# Edits to a minibinder against a putative aldolase

The target is a putative 4-hydroxy-4-methyl-2-oxoglutarate aldolase from Eubacteriales.

Target sequence: MKSEVRILEKERELFERLREFTVPELCDGAGVFSAMDYHIKPWIGRTKIVGRALTVKVPAGEGAIVSRAIELAGEGDVIVIAGQGVCQCSYWGDHRSLCARLQGAEGVVIDGAFRDLEGCEEAGFPVFARALTCGTAQKTGEGQINVPVSCAGVAVNPGDFIVGDVNGVCVIPRDQAETVLERAAKKVAAQKRTAEEMERTGKAITRIRMDQ

Starting binder sequence: GPAEAERQLQQIERLLAEALRSKRQAQAAGLDSPEARSVIRRVEVQADIYKWLVRRARAKIARGEPSTDDDESLLELMIKVLRRYLRGFAALN

All structures and binding outcomes described here are computed predictions, not measurements.

## Variant 1: Arg56Met

Arg56, on the binder's second helix, only grazes target Leu98. Replacing it with methionine is predicted to impair binding severely, and the edit is dropped. The binder no longer finds a reliable placement on the target, a loss that so faint a contact does not explain.

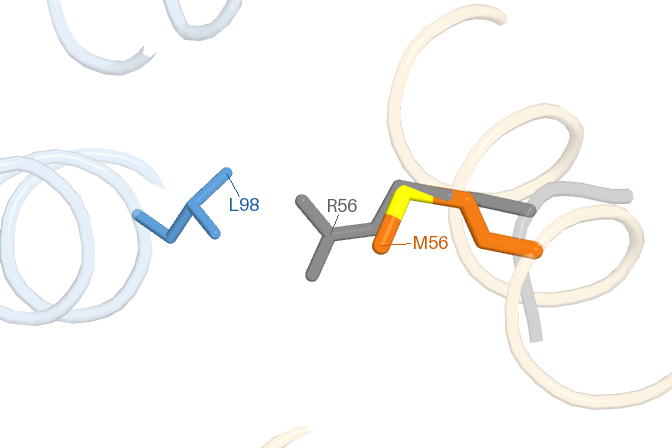
Arg56Met beside target Leu98, with the old side chain in gray, the new one in orange and the target in blue. In every panel, a dashed line is a polar contact in that particular model; a bond that most other predictions lack is treated as absent in the text.

## Variant 2: Asp70Asn

On the binder's third helix, Asp70 rests against target His95. Asparagine leaves predicted binding about the same, so aspartate stays. The similarly shaped amide keeps the His95 contact, suggesting that the negative charge is dispensable.

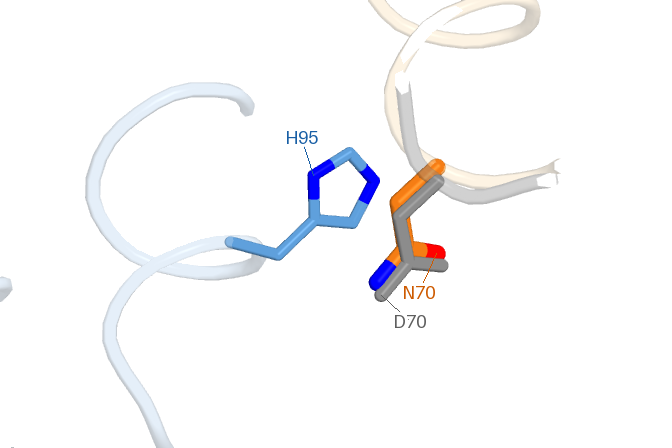
Asp70Asn beside target His95.

## Variant 3: Gln46Tyr

Gln46, on the binder's second helix, hydrogen-bonds to the backbone of target Arg101 and Leu102. The tyrosine variant comes out far behind in the prediction and is discarded. No dependable bound arrangement emerges, perhaps because a rigid ring cannot fit so near the target's main chain.

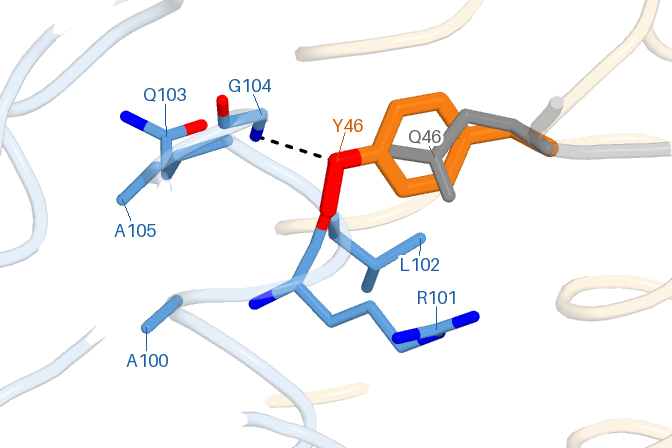
Gln46Tyr with the target segment from Ala100 to Ala105.

## Variant 4: Arg41Val

From the second helix, binder Arg41 forms a salt bridge with target Glu75. Valine here is computed to be strongly unfavorable and is not kept. The binder's placement becomes uncertain, plausibly because a short nonpolar side chain has neither the reach nor the charge to pair with glutamate.

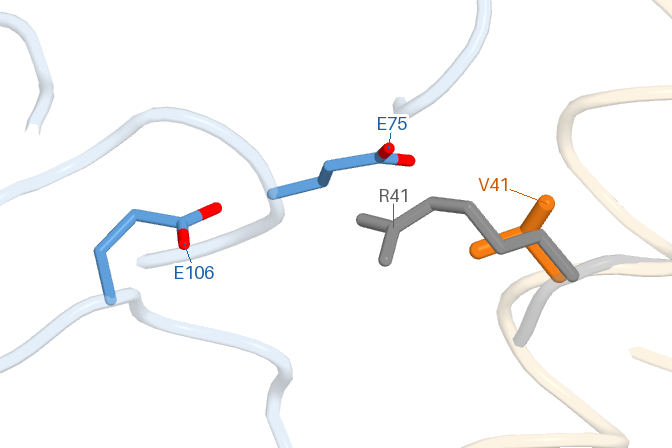
Arg41Val laid onto the earlier design's pose, with target Glu75 and Glu106.

## Variant 5: Gln46Phe

Phenylalanine now replaces binder Gln46, the hydrogen-bond partner of the target backbone at Arg101 and Leu102. The edit is predicted to diminish binding sharply, and glutamine remains. No convincing complex forms. The ring is bulky and has no amide to offer the backbone, either of which could be responsible.

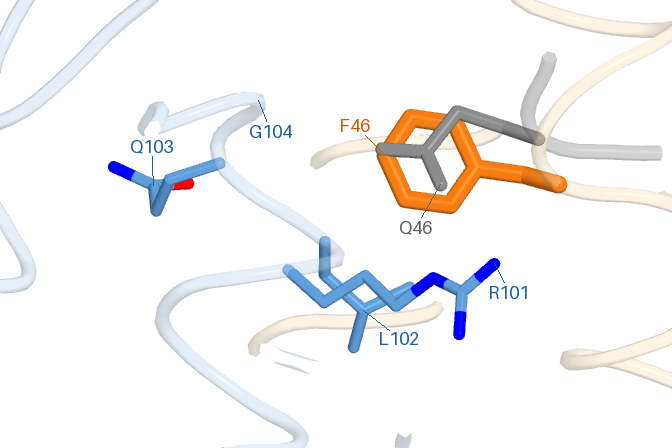
Gln46Phe with target Arg101, Leu102, Gln103 and Gly104.

## Variant 6: Gln46Asn

This edit shortens binder Gln46 by one carbon, retaining the amide that meets the backbone of target Arg101 and Leu102. It comes out level with the best design so far and is not adopted. Asn46 hydrogen-bonds to Arg101, while binder Leu74 and Met78 lose their packing on target His95 and Leu102, respectively. Set beside the aromatic variants, this suggests that the site suits a slim polar group, with some latitude in length.

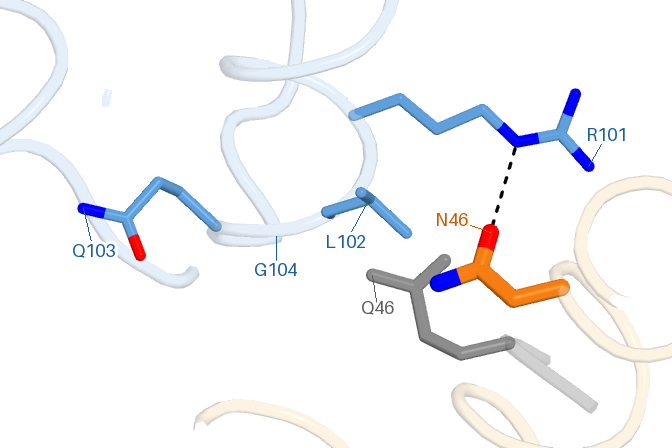
Gln46Asn with the target segment from Arg101 to Gly104.

## Variant 7: Ser38Lys

Ser38, on the binder's second helix, hydrogen-bonds to target Glu75. Lysine makes little difference to predicted binding, so serine stays. Lys38 merely brushes Glu75: placing a positive charge near a negative one does not guarantee a salt bridge. Binder Met78 also loses contact with target Leu102, and neither lost interaction appears essential.

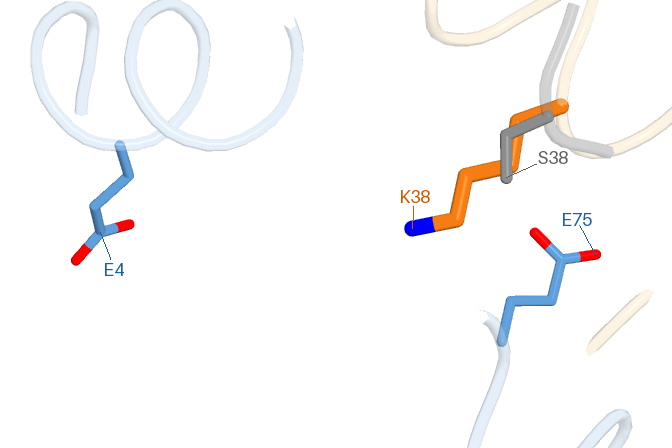
Ser38Lys with target Glu4 and Glu75.

## Variant 8: Leu53Val

Binder Leu53, on the second helix, lies against target Leu98 and Leu102. Valine is computed to be roughly neutral and is not carried forward. The smaller side chain reaches only Leu102.

Elsewhere, binder Ile49 gains packing on Leu102 and binder Tyr50 hydrogen-bonds to its backbone. However, binder Ser38 loses its bond to target Glu75, and binder Arg41 approaches the like charge of target Arg12. These gains and losses may cancel.

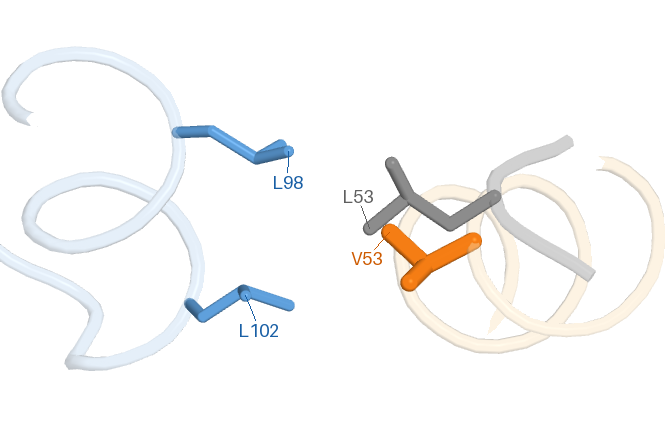
Leu53Val with target Leu98 and Leu102.

## Variant 9: Val45Arg

Val45, on the binder's second helix, makes only glancing contact with target Arg101. Arginine is predicted to improve binding, and this variant becomes the best design so far.

Arg45 forms a salt bridge with target Glu106. Binder Arg41 now lies against target Arg12 despite their like charges, and binder Ser38 loses its bond to target Glu75. The bridge is a tempting explanation, but the edit also removes valine, a nonpolar, beta-branched residue that helices tolerate poorly. The benefit may simply come from putting a polar side chain in its place.

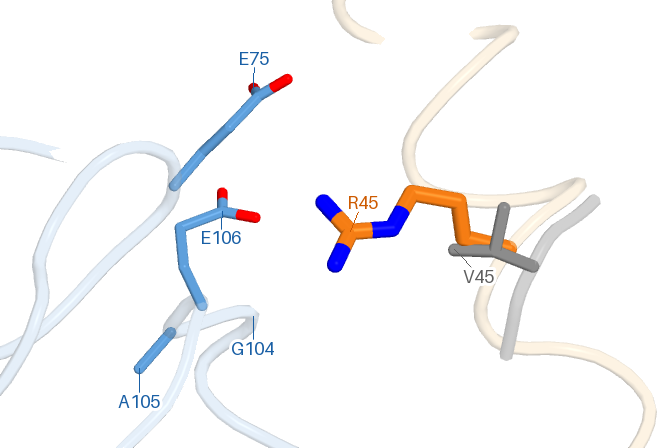
Val45Arg with target Glu75, Gly104, Ala105 and Glu106.

## Variant 10: Asp70Gly

Glycine removes the side chain with which binder Asp70 leans on target His95. This variant comes out behind the best design so far in the prediction and is dropped. Gly70 scarcely reaches the histidine. Since asparagine is tolerated, lost packing or a more flexible helix is a likelier cause than lost charge.

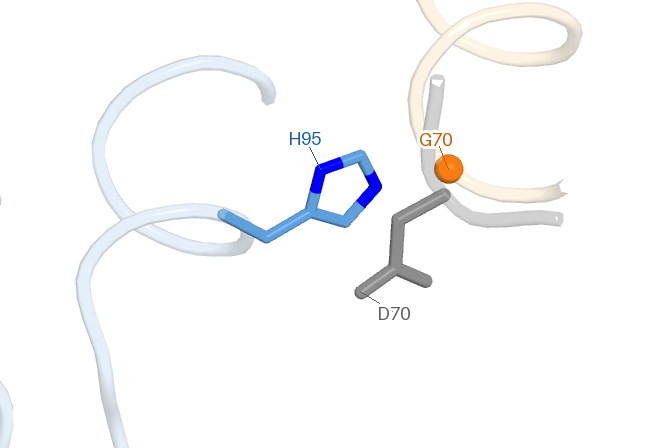
Asp70Gly beside target His95.

## Variant 11: Arg45Glu

Glutamate reverses the charge of binder Arg45, which pairs with target Glu106. Predicted binding is essentially unchanged, and arginine is retained.

The bridge disappears, and Glu45 just skims target Arg101. Binder Arg42 gains packing on target Glu75 and a hydrogen bond to the backbone of target Gly104, while binder Gln46 loses its bond to target Leu102. Either the bridge contributes little or the rearrangement compensates for it.

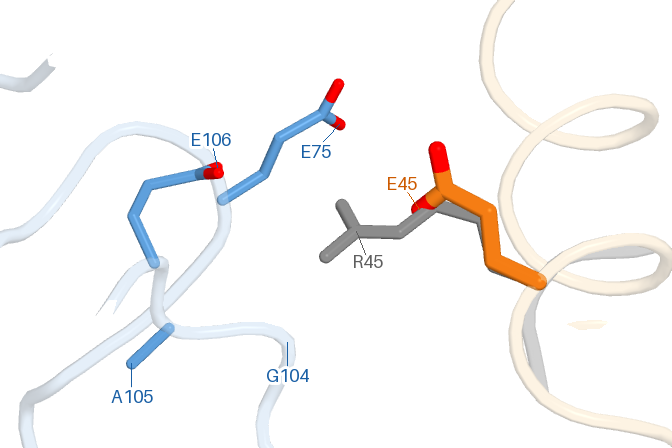
Arg45Glu with target Glu75, Gly104, Ala105 and Glu106.

## Variant 12: Arg84Val

In the best design so far, Arg84 on the binder's third helix hydrogen-bonds to target Gln103. Valine is predicted to impair binding greatly, so the edit is set aside. Val84 has no lasting contact with the target, although binder Arg45 gains packing on target Gly104. Reaching Gln103 probably takes a long polar side chain.

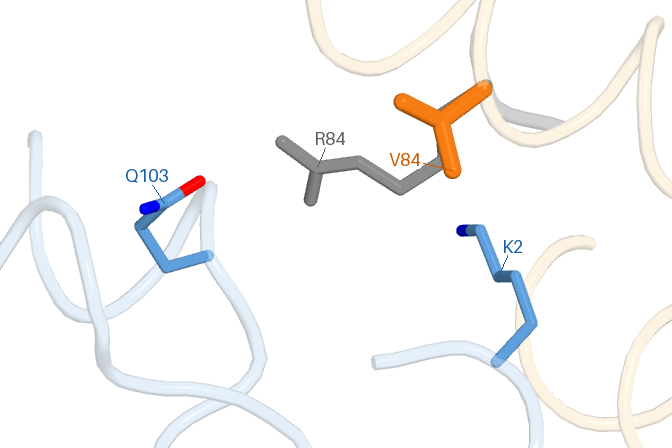
Arg84Val with target Lys2 and Gln103.

## Variant 13: Ile49Glu

Binder Ile49, on the second helix, sits against target Arg101. Glutamate is computed to be highly unfavorable and is rejected. Although it might have paired with the arginine, the prediction yields no settled complex. A likely reason is the cost of burying a charge near target Leu98 and Leu102.

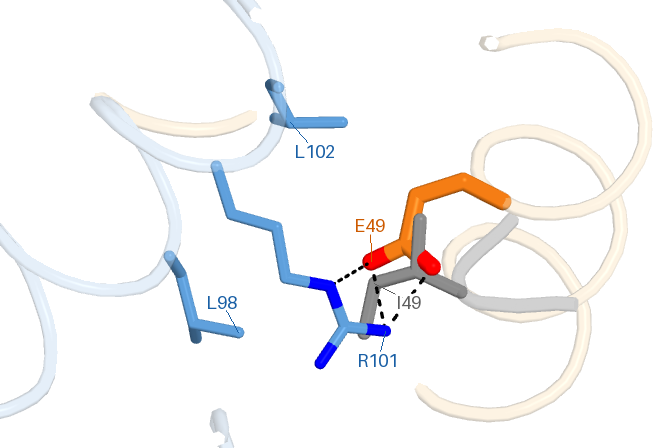
Ile49Glu with target Leu98, Arg101 and Leu102.

## Variant 14: Leu77Ser

From the third helix, binder Leu77 nestles against target Cys99 and Leu102. With serine, the design falls far behind in the prediction, so leucine stays. The binder cannot be placed reliably, presumably because a small polar side chain leaves this hydrophobic patch uncovered.

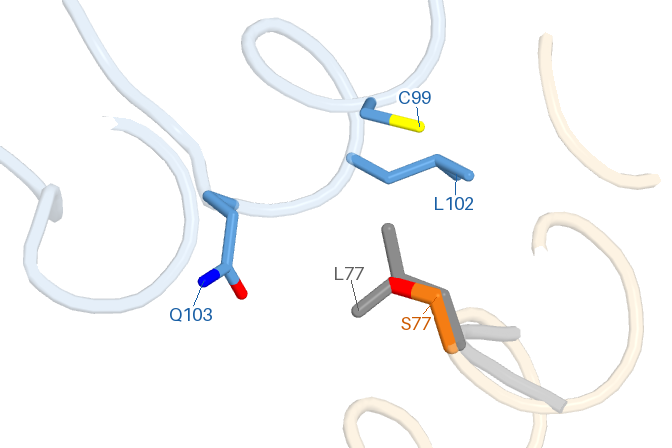
Leu77Ser laid onto the earlier design's pose, with target Cys99, Leu102 and Gln103.

## Variant 15: Arg56Trp

Tryptophan replaces binder Arg56, which lightly touches target Leu98. The edit is predicted to diminish binding drastically and is not kept. As with methionine, no trustworthy complex results, and the contacts do not say why. Arginine's charge or its role within the binder may matter.

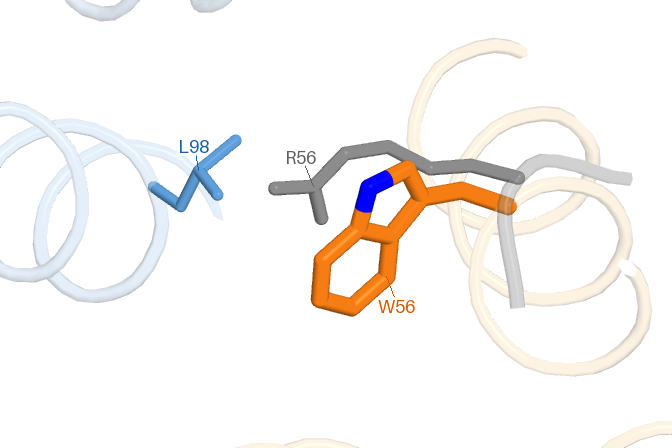
Arg56Trp beside target Leu98.

## Variant 16: Ile49Phe

Binder Ile49, still resting on target Arg101, becomes phenylalanine. This edit is predicted to boost binding and joins Val45Arg in the best design so far.

Phe49 spans target Leu98, Arg101 and Leu102, while binder Leu53 gives up its contact with Leu98. The broad ring probably covers the leucines and the arginine's hydrocarbon stem more fully than isoleucine can. A largely nonpolar site would also account for glutamate's poor showing.

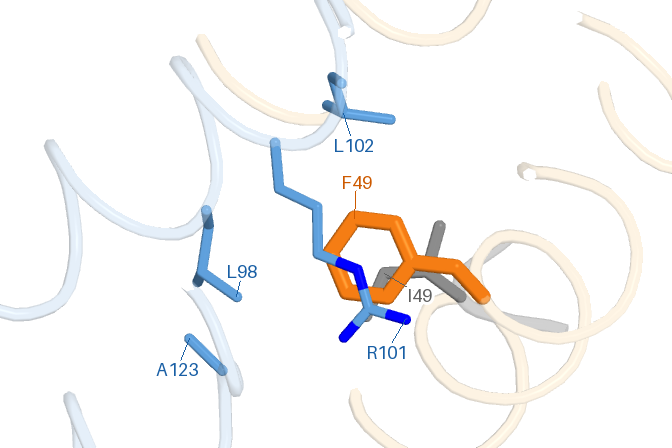
Ile49Phe with target Leu98, Arg101, Leu102 and Ala123.

## Variant 17: Arg37Lys

Arg37, on the binder's second helix, now has a salt bridge to target Glu9. Lysine comes out about even in the prediction, so arginine remains. Lys37 keeps the charge but makes no persistent target contact, which suggests that this bridge adds little.

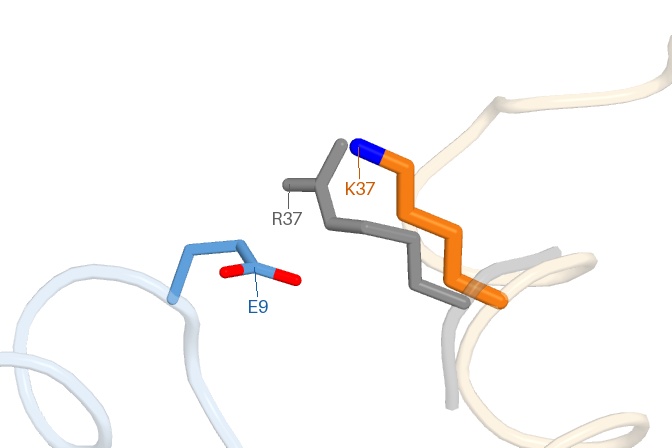
Arg37Lys beside target Glu9.

## Variant 18: Arg45Asn

Neutral asparagine replaces binder Arg45, the partner of target Glu106. Computed binding hardly changes, and the edit is not adopted. Asn45 holds no stable contact with the target. Together with the glutamate variant, this suggests that the gain at position 45 owes more to replacing valine than to forming a salt bridge.

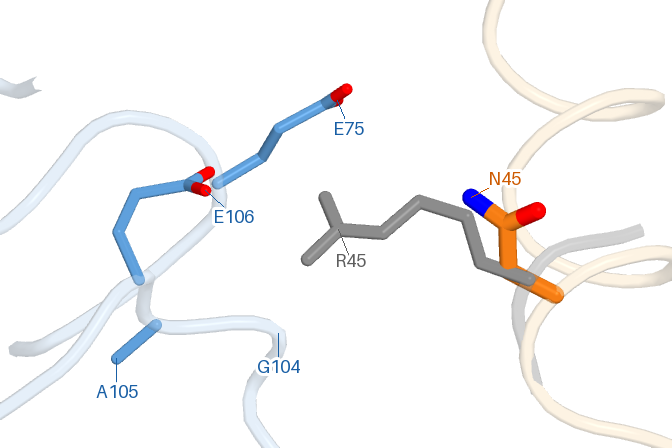
Arg45Asn with target Glu75, Gly104, Ala105 and Glu106.

## The final design

The best design overall carries Val45Arg and Ile49Phe. It comes out far ahead of the start in the prediction, with a confidently modelled interface.

Final binder sequence: GPAEAERQLQQIERLLAEALRSKRQAQAAGLDSPEARSVIRRVERQADFYKWLVRRARAKIARGEPSTDDDESLLELMIKVLRRYLRGFAALN

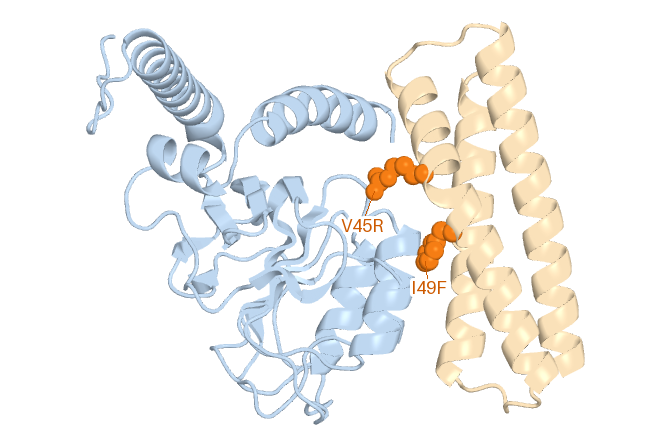
The final complex, with the target in pale blue, the binder in pale orange and the side chains from Val45Arg and Ile49Phe as orange spheres.

## What this target wants from a binder

The predictions favor hydrophobic cover over target Leu98, Cys99 and Leu102. An aromatic ring at binder position 49 and leucine at 77 supply it, while position 53 accepts leucine or valine.

Around that patch, they favor polar anchors on the binder: an amide at 46 near target Arg101, Arg41 for target Glu75 and Glu9, and Arg84 for target Gln103. Binder Arg56 is also worth keeping, though its role is unclear. Position 70 can meet target His95 with aspartate or asparagine. At 45, arginine outperforms valine, but glutamate and asparagine serve about as well as arginine. Positions 37 and 38 tolerate lysine.

The predictions argue against aromatic rings at binder position 46, a negative charge at 49, glycine at 70, a small polar residue at 77, and hydrophobic replacements for the arginines at 41, 56 and 84.